The target was a winged-helix two-component transcriptional regulator from Chroococcales, possibly a single domain of it: MTTRQLFVKNNPIPLTMKEFELLKYLMSHPQKVLSREKILENVWGEGFQGESNVIEVYIRYLRIKIENEDHKRLIHTVRGVGYVLREG

The starting design was a nanobody: QVQLQESGGGLVQAGGSLRLSCAASGTLYNVLFMGWYRQAPGKERELVAGIFSDGRISYADSVKSRFTISRDNAKNTVYLQMNSLKPEDTAVYYCAAYIVRRSSRFYWGQGTQVTVSS

The two are predicted to dock like this:
């Protein structure tokens, strides 16, 4: 009987190091809107002087890997502010 | 769907140890993350420790080296071994699981109280 085994199916979702760091930061503050400045500081570091669009690139990478475009979003954009990880 | 059942909380003296268990039941496909959060009075719920689907583990800085998360995939169970407990570890500890893709949801257990007395 394999019913118990069907109960646990967990395919790895491979993340690059930066994708993982971004996701970890978002998940450390569930349901809290995190500003672009805080995300840059905590994921890319205080000395990062690159374009702020790096956040949008990595948010897109995460969405492709963990969300389905036909299903509800997990990482929400708060326009002009930042991002939040929440249901709904 | 998914149900999470925590156990192992309680009262312990500072310096002591506790082991929390979280047994998951239900449909466990596309699990990105399983782990533990805690919420102390007057504080926001914070990530304590978690295991991601690719095997990477995260710990809060405040518990690093004292707490160890592990999993038993055969039992769909994650454990949190808490050593060298301090009064500031007092909180309700919540098991969480994050299902992604088709049923993207954050599932929470009901919480188990951990109280560390001086």
């Amino acid at each position: 009987m394999t019913t118990r085994q069907l109960f646990v199916k967990n395919n790895p979702i491979p993340l690059t190091m930066k994708e993982f760091e971004l996701l970890k930061y978002l998940m450390s503050h569930p349901q809290k809107v995190l500003s672009r400045e805080k995300i840059l500081e905590n994921v890319w570091g205080e000395g990062f002087q690159g374009e702020s669009n790096v956040i949008e690139v990595y948010i897109r990478y995460l969405r492709i890997k963990i969300e389905n475009e036909d299903h509800k979003r997990l990482i929400h954009t708060v326009r002009g502010v930042g991002y939040v990880l929440r249901e709904g | 769907q998914v149900q999470l059942q925590e156990s192992g909380g309680g009262l312990v003296q500072a310096g002591g140890s506790l082991r929390l268990s979280c047994a998951a039941s239900g449909t466990l496909y596309n699990v990105l993350f399983m782990g533990w959060y805690r919420q102390a009075p007057g504080k926001e719920r914070e990530l304590v420790a978690g295991i991601f689907s690719d095997g990477r583990i995260s710990y809060a800085d405040s518990v690093k080296s004292r707490f160890t998360i592990s999993r038993d995939n055969a039992k769909n169970t994650v454990y949190l071994q808490m050593n060298s407990l301090k009064p500031e570890d007092t909180a309700v500890y919540y098991c969480a699981a994050y299902i992604v893709r088709r049923s993207s949801r954050f599932y929470w257990g009901q919480g188990t109280q951990v109280t560390v007395s001086s």

The site centred on a target helix carrying Phe20, Leu23 and Met27, flanked by loops and by the strand residue Leu85. All three nanobody CDRs and part of the framework contacted the target. Numbering runs sequentially along each chain, not by an antibody scheme. All structures and binding effects here are model predictions, not experimental findings.

## Round 1: Ser104Pro

Ser104, in CDR3, rested against target Leu74. Replacing it with proline was predicted to improve binding, and the variant became the current lead. Pro104 kept that contact and added target Lys72, perhaps because its ring offers more nonpolar surface and stiffens the loop.

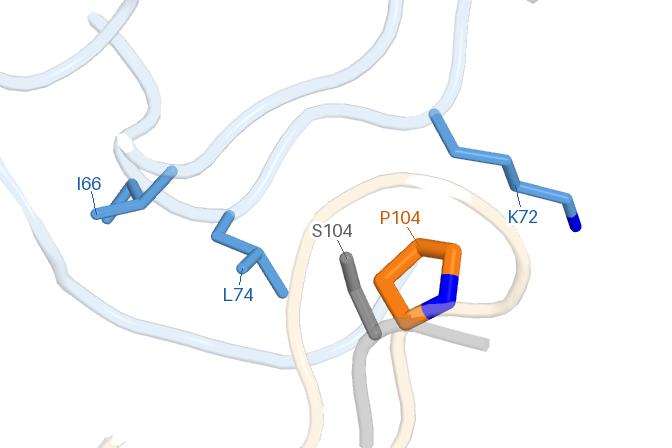
Ser104Pro near target Ile66, Lys72 and Leu74, with the old side chain gray, the new one orange and target residues blue. In every panel, a dashed line is a polar contact in that particular model; a bond that most other predictions lack is treated as absent in the text.

## Round 2: Arg105Tyr

Arg105, also in CDR3, only grazed target Glu87. The tyrosine variant underperformed in silico and was dropped. Its ring lay against Glu87, but contacts with target Phe7, Leu23 and Leu74 were lost elsewhere, possibly outweighing the gain.

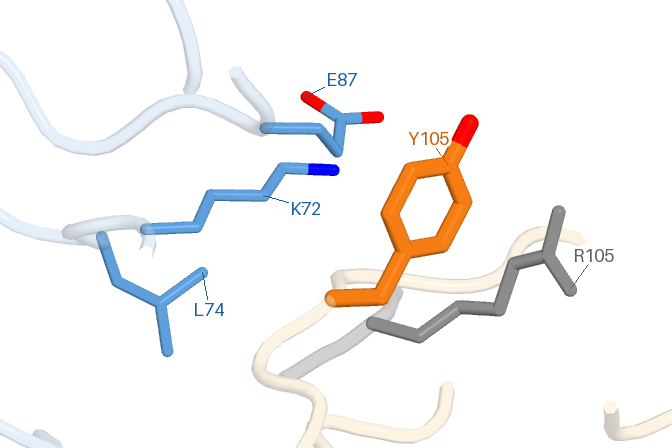
Arg105Tyr beside target Lys72, Leu74 and Glu87.

## Round 3: Leu32Phe

In CDR1, Leu32 contacted target Leu23 and Ile66. Phenylalanine was predicted to impair binding and was rejected. It reached target Ile13, Leu15 and Leu23, but the pose shifted and the nanobody's Ser53 lost its hydrogen bond to the target backbone. The ring was probably too bulky for this hydrophobic patch.

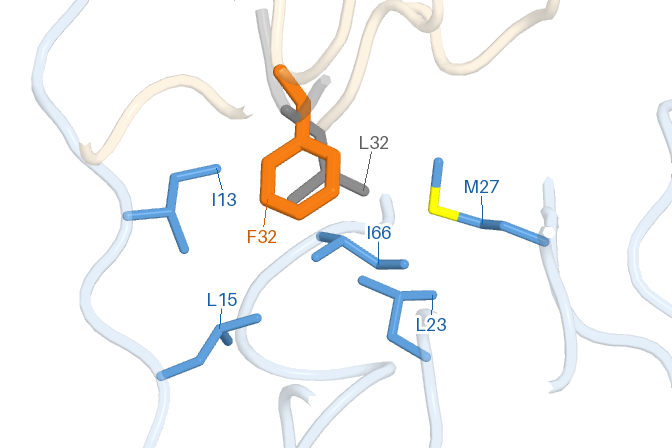
Leu32Phe among target Ile13, Leu15, Leu23 and Ile66.

## Round 4: Val31Ile

Val31, in CDR1, hydrogen-bonded through its backbone to target Asn10. Isoleucine was predicted to be neutral, leaving the current lead unchanged. The bond, which needs no particular side chain, survived, and a new contact with target Phe7 brought no evident benefit.

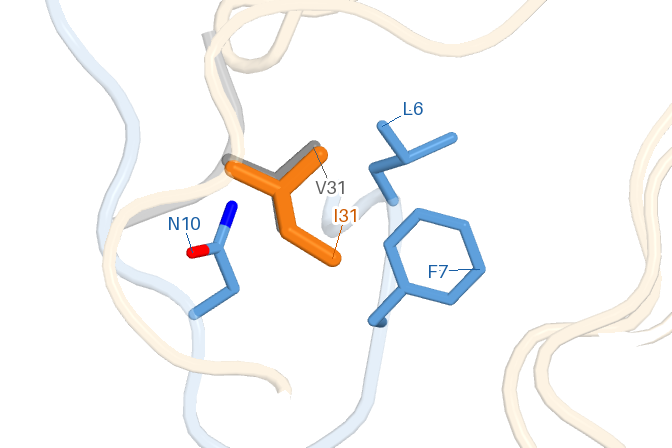
Val31Ile near target Leu6, Phe7 and Asn10.

## Round 5: Ser58Ala

Ser58, in CDR2, lay against target Lys24. Alanine performed about equally in silico and was not adopted. It made the same contact, suggesting that the hydroxyl contributed little.

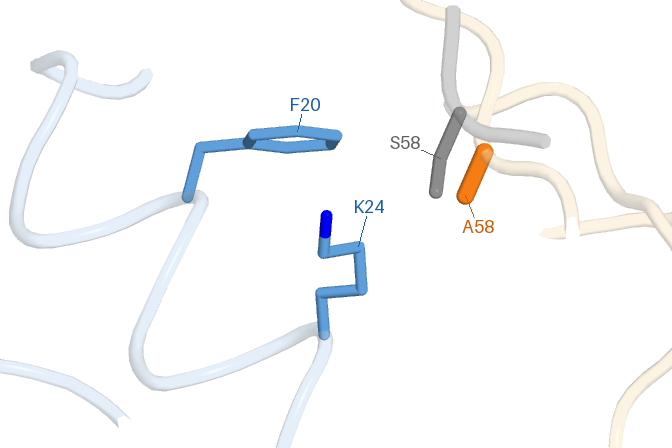
Ser58Ala beside target Phe20 and Lys24.

## Round 6: Arg101Gly

CDR3's Arg101 hydrogen-bonded to the backbone of target Lys65 and met target Ile66 through both packing and a backbone-to-backbone bond. The glycine variant was predicted to bind worse and was discarded. Only a faint contact with Ile66 remained; losing the side chain and loosening the backbone may both have mattered.

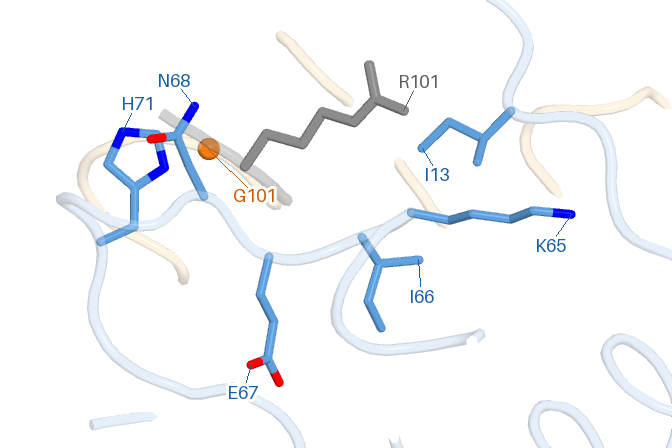
Arg101Gly beside target Lys65, Ile66 and Asn68.

## Round 7: Phe33Tyr and Phe106Tyr

Phe33 (CDR1) touched target Met27, while Phe106 (CDR3) contacted target Leu74, Leu85 and Arg86 and bonded through its backbone to Glu87. The pair was predicted to be strongly deleterious and was rejected. Tyr33 retained Met27, but Tyr106 traded Leu74 and Arg86 for target Pro30 and lost the backbone bond. Hydroxyls may suit these largely nonpolar surroundings poorly, though neither substitution was tested alone.

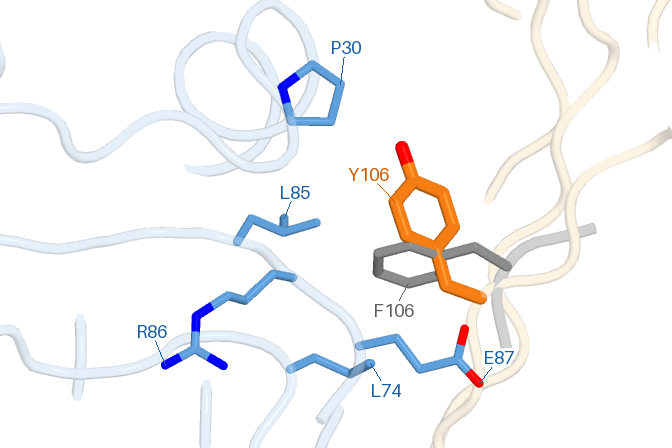
Phe106Tyr among target Pro30, Leu74, Leu85, Arg86 and Glu87.

## Round 8: Val31Ile, Arg105Tyr and Phe106Ile

Val31 was bonded to target Asn10, Arg105 skimmed Glu87, and Phe106 met Leu74 and Leu85 through Glu87. This combination outperformed in silico and became the current lead.

Ile31 added target Phe7, Tyr105 leaned on Glu87, and Ile106 kept its predecessor's partners, though without the hydrogen bond. The pose shifted, bringing the nanobody's Ile51 and Arg71 onto target Leu6. Since the first two substitutions had not helped individually, the smaller residue at 106 may have allowed a better fit, alone or together with them.

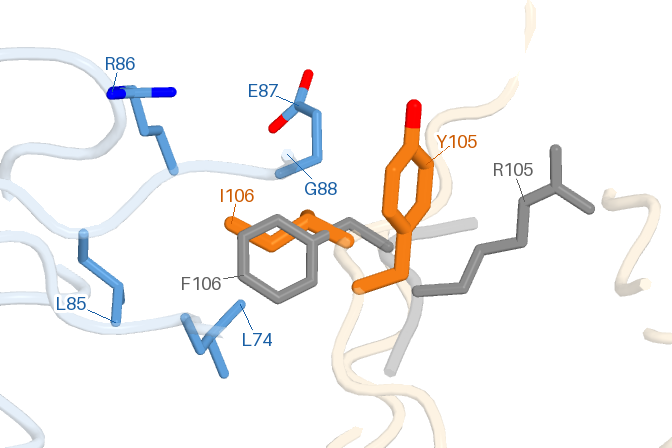
Phe106Ile and Arg105Tyr near target Leu74, Leu85, Arg86 and Glu87.

## Round 9: Tyr98Met

Tyr98, in CDR3, sat against target Met27 and Leu85. Methionine was predicted to impair binding severely and was not kept. It retained both partners and added target Leu74, while distant contacts with Arg4, Leu6 and Lys9 disappeared. The local contacts did not explain the drop, but a flat, rigid ring may brace this region better.

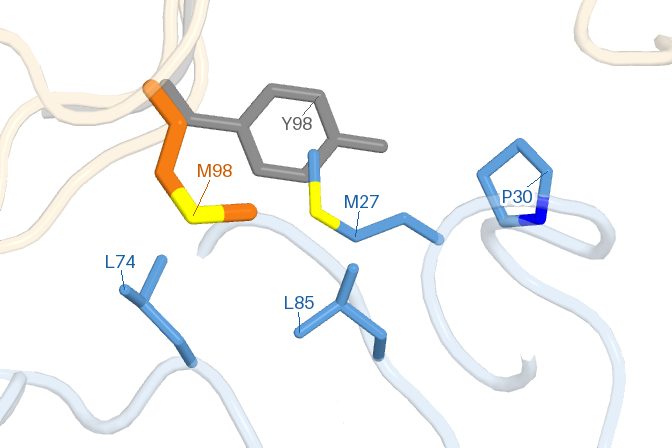
Tyr98Met among target Met27, Pro30, Leu74 and Leu85.

## Round 10: Leu28Asn, Tyr29Phe and Ile106Leu

In CDR1, Leu28 brushed target Val8 and Tyr29 contacted Lys9; Ile106 met target Leu74 and Leu85 through Glu87. The variant was predicted to bind far worse and was discarded. In a shifted pose, Asn28 grazed target Phe7, Phe29 moved to Val8, and Leu106 held only Met27 and Leu85. Side-chain shape at 106 may matter, but the CDR1 substitutions could equally be responsible.

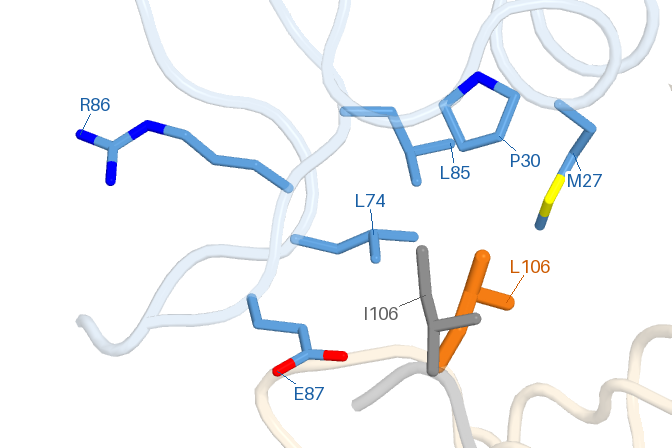
Ile106Leu near target Met27, Leu74, Leu85 and Arg86.

## Round 11: Phe52Ile and Arg102Lys

Phe52 (CDR2) spanned target Phe20 and Met27, and the backbone of Arg102 (CDR3) bonded to target Asn68. The pair underperformed in silico, so the current lead stood. Ile52 reached only Phe20, and Lys102 lost the bond. Spanning the helix may require a ring, although the two effects were not separated.

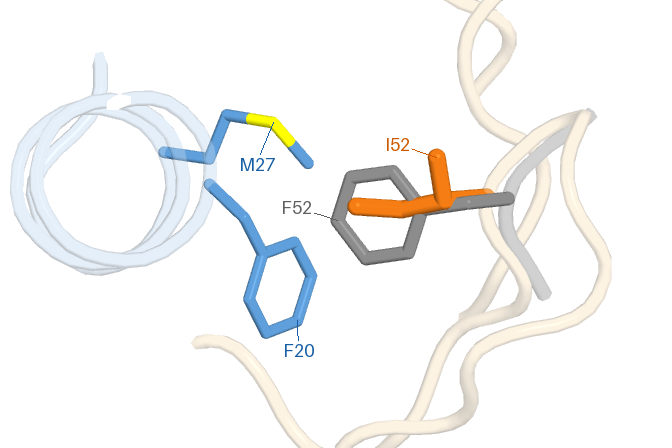
Phe52Ile beside target Phe20 and Met27.

## Round 12: Phe33Met and Tyr98Leu

Both original rings contacted target Met27, and Tyr98 also reached Leu85. Replacing them was predicted to be deleterious, and the variant was dropped. Both new residues kept Met27, but Leu98 exchanged Leu85 for target Leu23 and Leu74, and the nanobody's Phe52 lost Met27. This fitted a preference for aromatic rings around that methionine, without isolating either position.

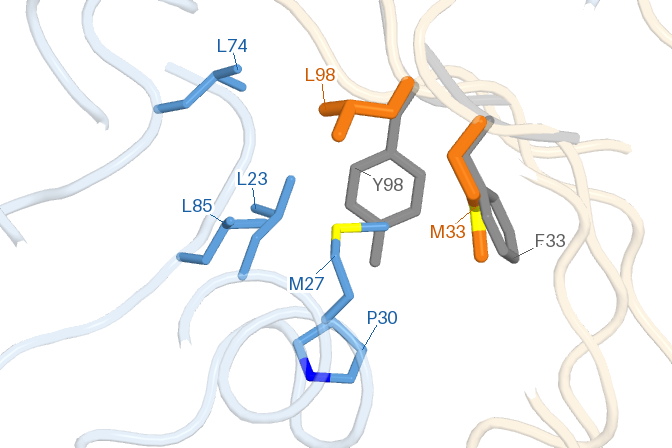
Tyr98Leu and Phe33Met around target Leu23, Met27, Leu74 and Leu85.

## Round 13: Leu32Met, Arg56Phe and Ile106Arg

Leu32 touched target Ile13 and Leu23, Arg56 (CDR2) contacted Phe20 and bonded to the Leu15 backbone, and Ile106 lay by Leu74 and Leu85. The variant was predicted to bind much worse and was rejected. It could not be placed reliably, leaving its contacts unknown. Plausible liabilities were phenylalanine's inability to donate a side-chain hydrogen bond and a charge introduced between leucines.

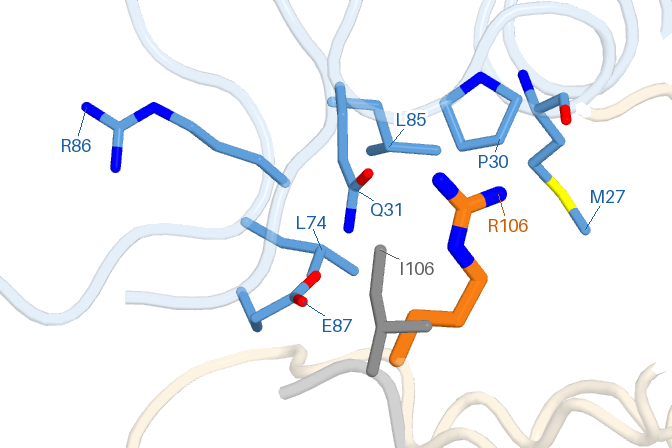
Ile106Arg, overlaid on the earlier design's pose, near target Leu74, Leu85 and Arg86.

## Round 14: Val100Ile, Arg101Gly and Pro104Ser

Within CDR3, Val100 contacted target Ile13 and Ile66, Arg101 made backbone bonds with Ile66 and Asn68, and Pro104 touched Lys72 and Arg73. Together the substitutions were predicted to impair binding, and none was kept. The pose shifted; Ile100 retained its partners, while Gly101 and Ser104 scarcely reached the target. A looser loop was a plausible cause, consistent with rounds 1 and 6.

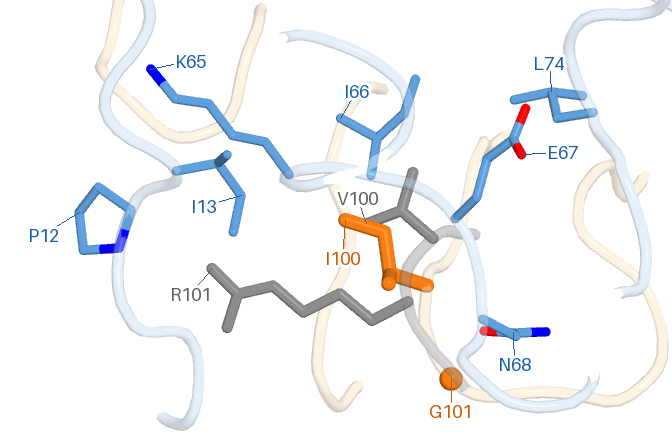
Val100Ile and Arg101Gly near target Ile13, Ile66 and Asn68.

## Round 15: Arg102His

Arg102 bonded through its backbone to target Asn68. Histidine was predicted to be neutral and was not adopted. It only skimmed Asn68, suggesting that the bond was dispensable and pointing toward Phe52Ile as the likelier liability in round 11.

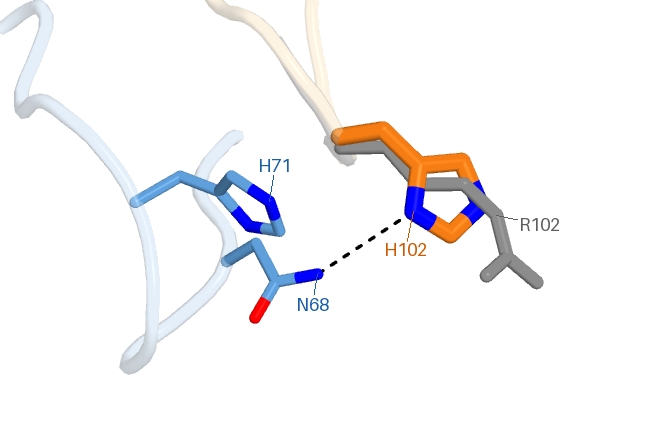
Arg102His beside target Asn68 and His71.

## Round 16: Tyr29His

Tyr29 rested on target Lys9. Predicted binding was essentially unchanged with histidine, and the current lead stayed. His29 made only glancing contact with target Lys9 and Asn10, so the tyrosine's packing probably mattered little.

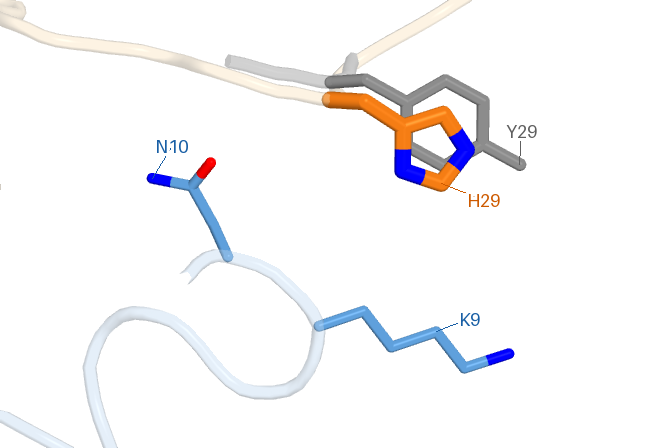
Tyr29His near target Lys9 and Asn10.

## Round 17: Tyr29Thr and Val100Ala

Tyr29 contacted target Lys9, and Val100 touched target Ile13 and Ile66. The pair was predicted to be beneficial and became the current lead. Thr29 merely brushed target Asn10, and Ala100 kept only Ile66, but the nanobody's Leu32 and Arg101 now also pressed against Ile66. Alanine may have made room for its neighbours, although the credit could not be divided between the substitutions.

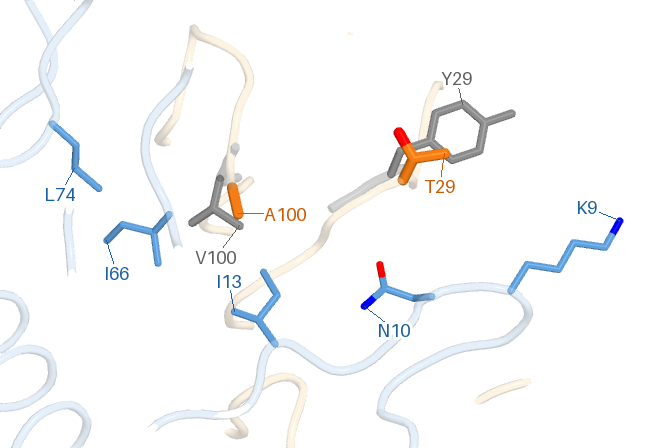
Val100Ala and Tyr29Thr near target Lys9, Asn10, Ile13 and Ile66.

## The final design

The best design carried Tyr29Thr, Val31Ile, Val100Ala, Ser104Pro, Arg105Tyr and Phe106Ile: QVQLQESGGGLVQAGGSLRLSCAASGTLTNILFMGWYRQAPGKERELVAGIFSDGRISYADSVKSRFTISRDNAKNTVYLQMNSLKPEDTAVYYCAAYIARRSPYIYWGQGTQVTVSS

It was predicted to bind far better than the start, with a confidently modelled interface. Tyr105 now lay among target Glu67, Lys72, Arg73, Leu74 and Glu87, hydrogen-bonding to Asn68 and the Lys72 backbone.

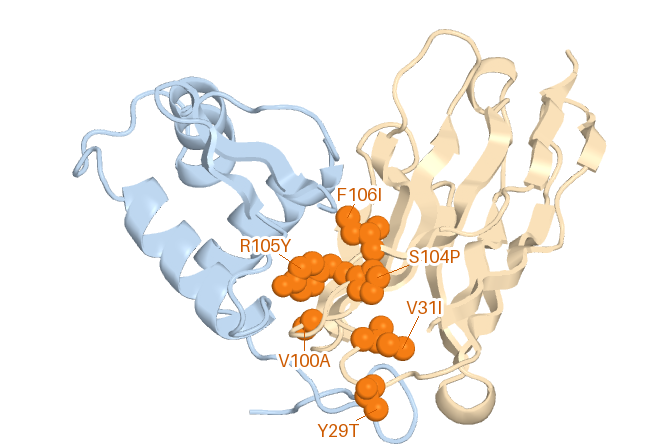
The final complex, with the target pale blue, the nanobody pale orange and side chains differing from the start as orange spheres.

## What this target wants

The predictions favored aromatic residues around target Met27: most clearly Tyr98, and probably Phe33 and Phe52. They favored leucine at 32 against target Ile13, Leu23 and Ile66, with Arg101 and Pro104 supporting CDR3. Alanine at 100, tyrosine at 105 and isoleucine at 106 were favored only within combinations.

The final model also retained hydrogen bonds from the nanobody's Tyr37, Ser53 and Arg56 to the target backbone, and a salt bridge from its Glu44 to target Lys32. Positions 29, 31, 58 and 102 tolerated some change.

The predictions argued against a bulky ring at 32, methionine at 98 and glycine at 101, and more tentatively against tyrosine, leucine or arginine at 106.